Nanobody variants against a Pseudomonas Wbl-type protein

The target is a 4Fe-4S Wbl-type domain-containing protein from Pseudomonas: MSVTYLPLEAWNKHWKLDGLRVRCRLCGSAQCFTDAVAFSHALGCKARSLKAQYPGRELTSILHQKIQSGLS

The starting nanobody, numbered sequentially along its chain, is: QLQLQESGPGLVKPSETLSLTCTVSGGSSSYSYYYYGWIRQPPGKGLEWIGFINYDGNPEYEPSLENRVTISVDTSKNQFSLKLSSVTAADTAVYYCARDTNDNDEAHRGQGTLVTVSS

Computed backbone of the complex, before any changes:
Amino acid sequence: MSVTYLPLEAWNKHWKLDGLRVRCRLCGSAQCFTDAVAFSHALGCKARSLKAQYPGRELTSILHQKIQSGLS
Amino acid sequence: QLQLQESGPGLVKPSETLSLTCTVSGGSSSYSYYYYGWIRQPPGKGLEWIGFINYDGNPEYEPSLENRVTISVDTSKNQFSLKLSSVTAADTAVYYCARDTNDNDEAHRGQGTLVTVSS
């Protein structure tokens, strides 16, 4: 029985991959991982936050942390 | 500048082995310690960890896949690979390769390739 990696599961609730882009699951807006700017939701998106969001950067950090925790 | 590109068959029959290759290009020719691995996203579902192989040559696989997965690296070709044996429809997903390093807290990944398991 597999154990879900909780930081990745939390990311999965809001985001998905579409090739080299990260896409919001609610509004469908997307940005490439090479974009350095905060994510821009479509107008009226309920997932829109007052805090800047960097879902591509967050994903790469989640993967990095998983890899580092596996050093044994 | 750094690019990772997945390649392999897009259709695999049940019970057979899924085999993918990731080619790394456009990066520095300088030698570094790298981690190489794979993640996947089944249609309509979230990303799932498959595993990585660290710079010591030791793999770390998702426990539920451990008996079916092998990740290999060929540094002479700037390539690494995934083999997943005994596939079922549950293994249908977009597969992404990734490379990480100690320097930047960032993993670089490819654009993904869809693999469908179907008779």

All structures and binding changes here come from computational prediction, not measurement.

The first variant changes the binder's Glu60 to Tyr in CDR2 and Asn102 to Arg in CDR3, and is a better predicted binder. Glu60 rests only against target Gly70, whereas the tyrosine also reaches target Lys66, whose long aliphatic stem suits an aromatic ring. Arg102 remains peripheral, and binder Asn104 now meets target His64. Both changes enter the baseline, the design on which subsequent changes are made.

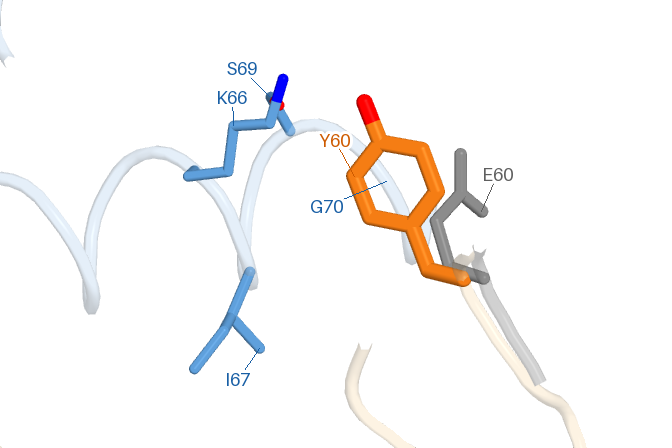
Glu60 to Tyr beside target Lys66 and Gly70, with the old side chain gray, the new one orange and target residues blue. Here and below, any dashes link polar atoms that lie close in one sampled model; the text goes by what most predictions agree on, which may be fewer bonds.

Changing Tyr31 to Gly and Tyr35 to Asp in CDR1 is predicted to impair binding severely. The variant cannot be placed reliably on the target. Tyr31 has no stable contact in the baseline, but Tyr35 covers target Ile67 and Leu71, so a charge against that hydrophobic pair is the likelier cause.

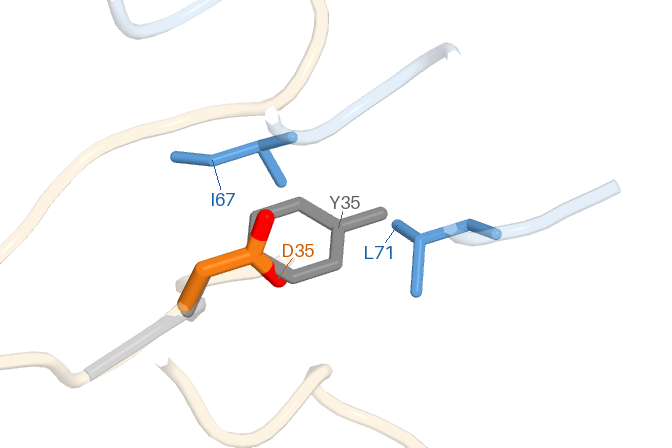
Tyr35 to Asp, overlaid on the baseline pose near target Ile67 and Leu71.

With Arg102 to Ser and Asn104 to Tyr in CDR3, predicted affinity is much lower. No dependable binding mode emerges. Asn104 lies against target His64, where a tyrosine may be too bulky, although the two changes cannot be separated.

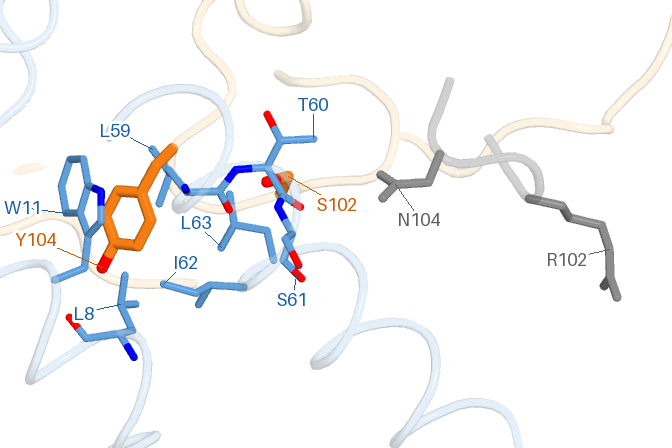
Arg102 to Ser and Asn104 to Tyr, superposed on the baseline with target Leu59, Thr60 and Leu63.

Phe52 to His in CDR2, with Thr101 to Ser and Arg102 to Phe in CDR3, is strongly disfavored by the calculation. The complex becomes uncertain. In the baseline, both CDR3 residues only graze the target, while Phe52 sits on target Ile67, which a polar histidine plausibly suits less well.

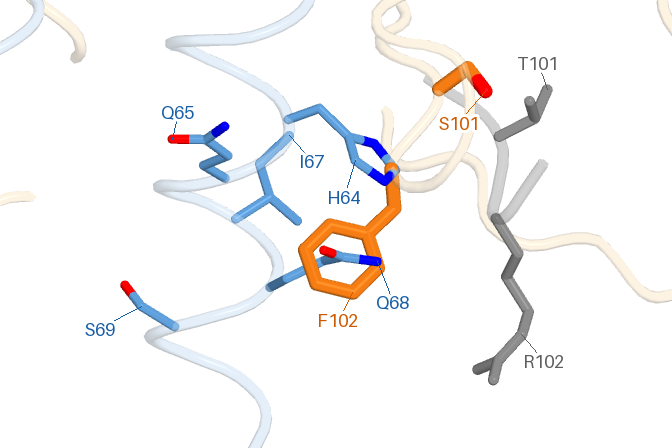
Arg102 to Phe and Thr101 to Ser, laid onto the baseline pose near target His64 and Gln68.

Asp100 to Leu and Asn104 to Thr, both in CDR3, are together expected to enhance affinity. Leucine gives up the aspartate's hydrogen bond to target His64 and its contact with Ile67, but stays against His64 and reaches Leu63. Thr104 only brushes that histidine, and binder Ala107 settles onto target Thr60. New nonpolar contact may offset the lost bond. Both changes are carried forward.

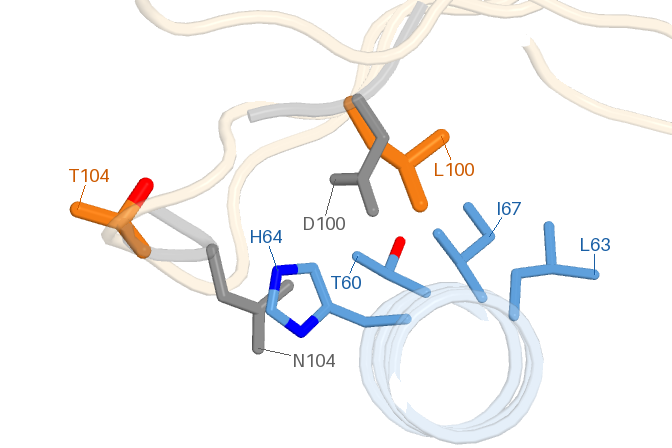
Asp100 to Leu and Asn104 to Thr with target Thr60, Leu63, His64 and Ile67.

A variant combining Asn54 to Met and Tyr60 to Lys in CDR2 with Leu100 to Gly is a far poorer predicted binder. Methionine gains contact with target Ile67 and Leu71, but Gly100 leaves target Leu63 and His64 behind. Lys60 loses the ring's packing on target Lys66, Gly70 and Leu71 and brings like charges close. These losses probably outweigh the gain.

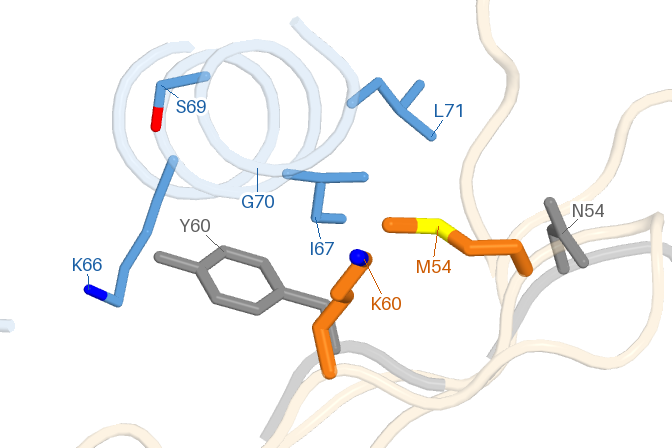
Tyr60 to Lys and Asn54 to Met near target Lys66, Ile67, Gly70 and Leu71.

Leu100 to Asp with Ala107 to Tyr in CDR3 is expected to reduce affinity sharply. There is no trustworthy pose to interpret. Earlier baselines accommodate Asp100, so suspicion falls on the tyrosine, which may fit poorly where alanine meets target Thr60.

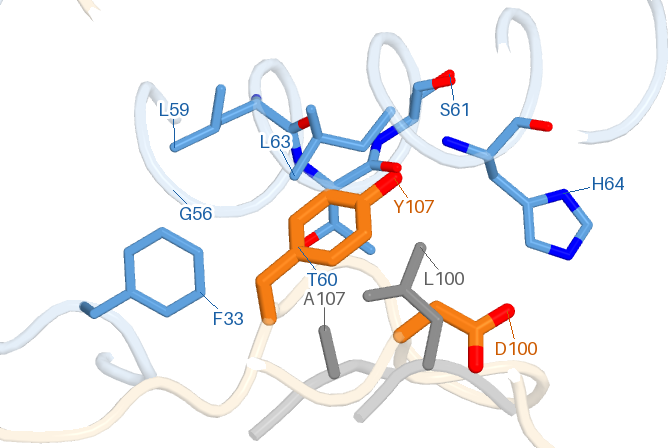
Leu100 to Asp and Ala107 to Tyr, overlaid on the baseline near target Thr60, Leu63 and His64.

Asp56 to Arg in CDR2 and Asp105 to Gln in CDR3 are jointly predicted to improve binding. Neither residue at 56 holds a contact. Asp105 only skims target Thr60, whereas the longer, neutral glutamine lies against target His64. That contact or the removal of negative charge could contribute, and the pair joins the baseline.

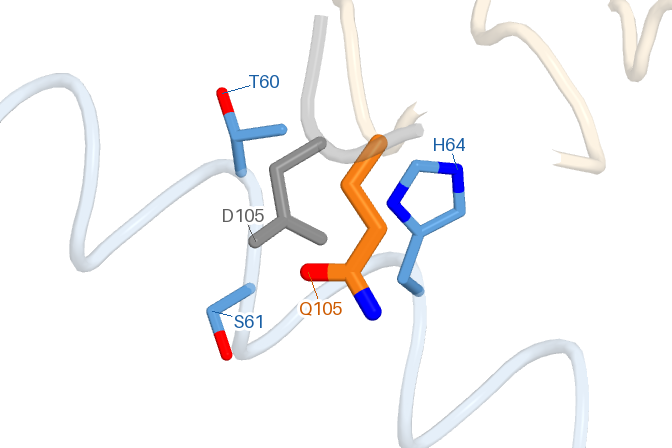
Asp105 to Gln beside target Thr60, Ser61 and His64.

After Phe52 to Met and Gln105 to Arg, predicted affinity is essentially unchanged. Methionine preserves the hydrophobic contact with target Ile67, and arginine stays on target His64 while hydrogen bonding to Gln68. Binder Glu62 also forms a salt bridge with target Lys66. The added polar contacts bring no evident net benefit, so the baseline stands.

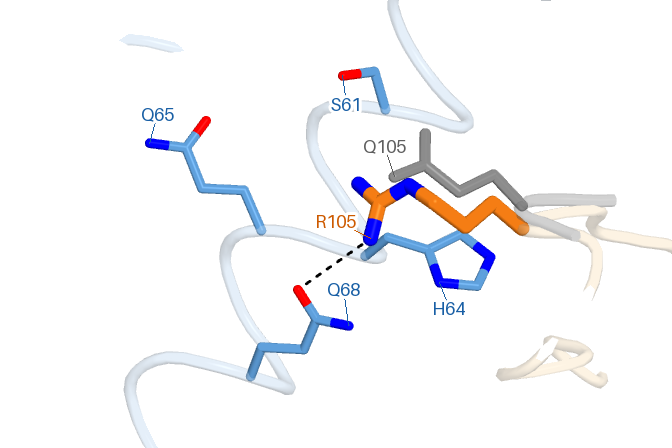
Gln105 to Arg with target His64 and Gln68.

The combination of Leu100 to Asp, Arg102 to Asn and Ala107 to Phe is favored by the calculation. Asp100 recovers its hydrogen bond to target His64 and its contact with Ile67, while Phe107 spans target Thr60 and Leu63, apparently taking over the leucine's hydrophobic role. Asn102 stays marginal. Elsewhere, binder Asn54 hydrogen bonds to the backbone of target Leu71, and binder Tyr60 to target Lys66. The contrast with Tyr107 might reflect the cost of burying a hydroxyl, but those variants also differ at other positions. All three changes are kept.

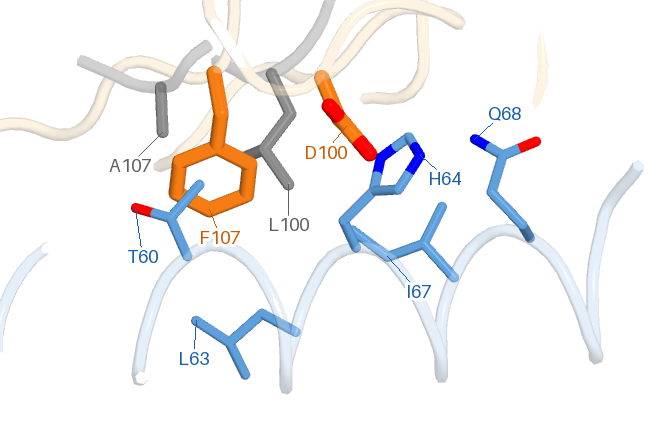
Leu100 to Asp and Ala107 to Phe against target Thr60, Leu63, His64 and Ile67.

Changing Tyr35 to Leu and Phe107 to Met gives a much poorer predicted binder. Tyr35 covers target Ile67, Gln68 and Leu71, a surface that leucine scarcely reaches. Methionine retains target Leu63 but loses Thr60. Hydrophobicity alone seems insufficient, and the breadth of a ring probably matters at one or both sites.

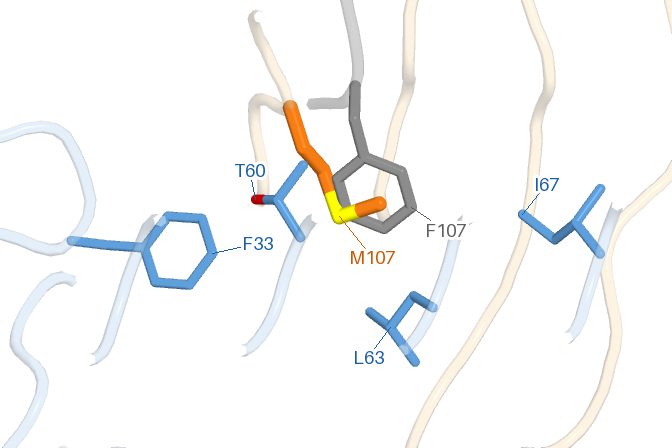
Phe107 to Met near target Phe33, Thr60 and Leu63.

Tyr60 to Asn, Thr101 to Ser and Asn102 to Phe together lower predicted affinity. Asn60 still touches target Gly70 and Leu71 but loses both packing and hydrogen bonding with Lys66, a plausible cause. In CDR3, the backbone hydrogen bond to target Gln68 simply passes from position 101 to 102.

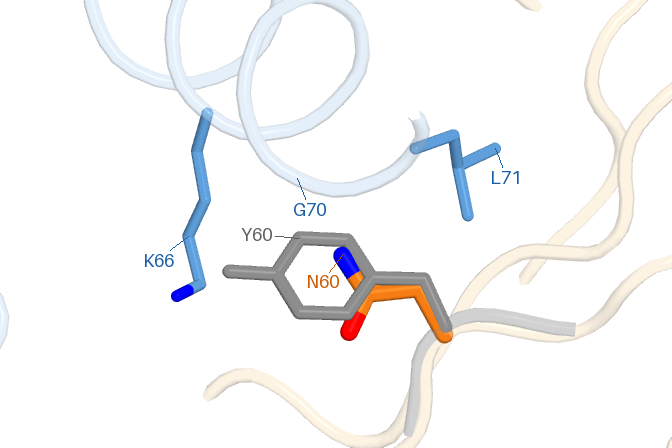
Tyr60 to Asn with target Lys66, Gly70 and Leu71.

Asn54 to Tyr with Asp100 to Thr is predicted to impair binding greatly. Tyr54 loses the hydrogen bond to the backbone of target Leu71 and finds no lasting contact. Thr100 loses the bond to target His64 and only grazes the helix. Two short, well-placed polar groups go at once, and new backbone bonds from CDR3 to that histidine apparently cannot compensate.

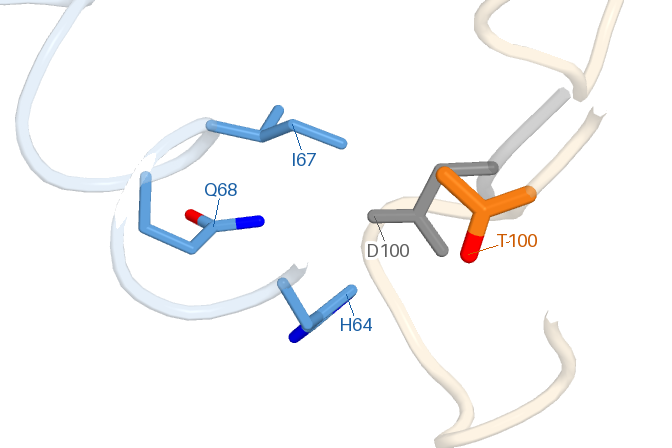
Asp100 to Thr beside target His64, Ile67 and Gln68.

Within CDR2, the set of Ile53 to Val, Asn54 to Val and Tyr60 to Asn is disfavored by the calculation. Neither valine engages the target, so the hydrogen bond to its Leu71 disappears. Asn60 bonds to the backbone of target Lys66 but lacks the tyrosine's packing. The loop seems to loosen its hold on this end of the helix.

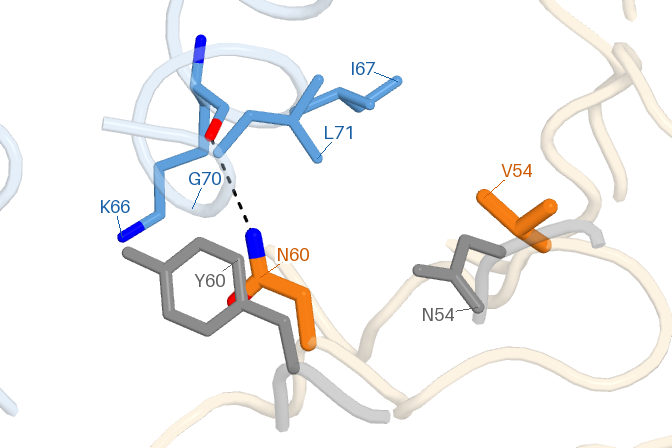
Tyr60 to Asn and Asn54 to Val near target Lys66, Gly70 and Leu71.

Pairing Tyr60 to Asn with Gln105 to Asp is expected to reduce affinity. Position 105 has no persistent contact in either this baseline or the variant. Asn60 keeps only target Leu71, losing Lys66 and Gly70, and binder Asn54 loses its hydrogen bond. This points to the missing tyrosine, though the added charge may contribute.

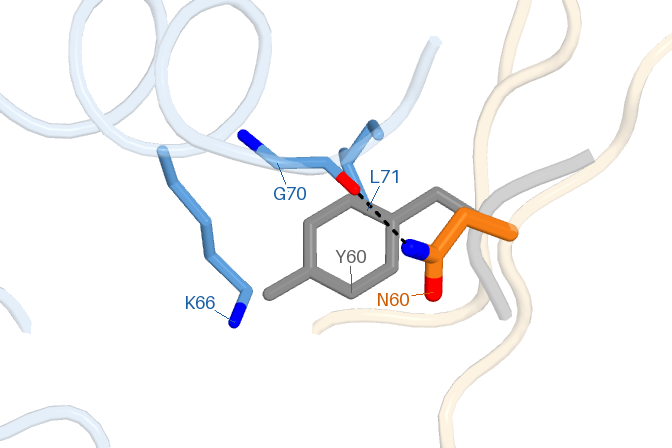
Tyr60 to Asn alongside target Lys66, Gly70 and Leu71.

With Phe52 to Ile and Thr104 to Gln, predicted affinity is far lower. The changed residues' own contacts do not explain this: Ile52 keeps target Ile67 and adds Leu71, and Gln104 stays on target His64. However, binder Trp49 comes away from target Leu63 and Ile67. Perhaps a beta-branched isoleucine disturbs neighboring packing in a way that flexible methionine does not.

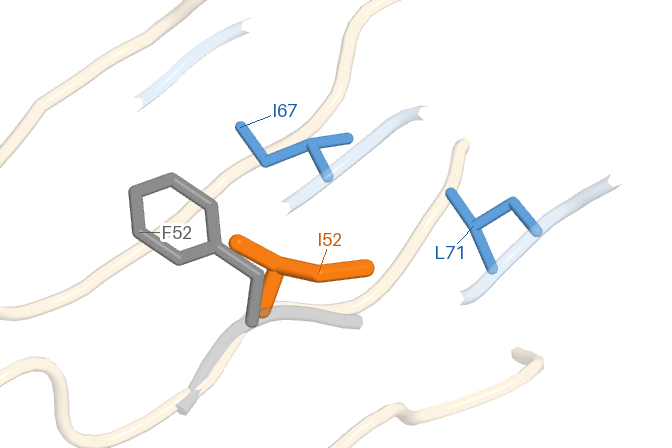
Phe52 to Ile with target Ile67 and Leu71.

The best design overall, a far better predicted binder than the start, carries Asp56 to Arg, Glu60 to Tyr, Asn104 to Thr, Asp105 to Gln and Ala107 to Phe: QLQLQESGPGLVKPSETLSLTCTVSGGSSSYSYYYYGWIRQPPGKGLEWIGFINYRGNPYYEPSLENRVTISVDTSKNQFSLKLSSVTAADTAVYYCARDTNDTQEFHRGQGTLVTVSS

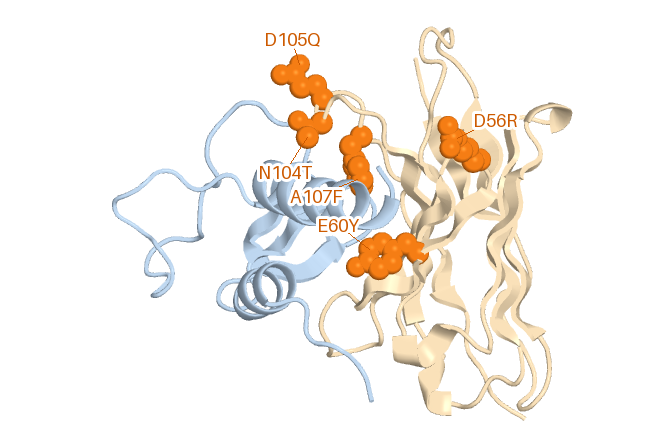
The final complex, with the target pale blue, the binder pale orange and side chains that differ from the start as orange spheres.

The predictions favor a binder that covers the target's helical surface from Thr60 to Leu71 with broad side chains. Binder Tyr35, Trp49 and Phe52 surround target Ile67, with methionine apparently tolerated at 52. Binder Phe107 covers target Thr60 and Leu63, and binder Tyr60 lies along target Lys66, Gly70 and Leu71. Short polar residues complete the fit: Asn54 bonds to the backbone of target Leu71, and Asp100 to target His64, although leucine also serves at 100 alongside Ala107. The unchanged framework supplies a second patch, with Gln41, Leu47, Tyr96 and Arg109 gathered around target Leu17.

The calculations disfavor variants that remove the ring at binder position 35 or 60, put histidine or isoleucine at 52, replace Asn54, place glycine or threonine at 100, introduce tyrosine or glutamine at 104, or use tyrosine or methionine at 107. Because every variant combines changes, each single-position preference remains an inference.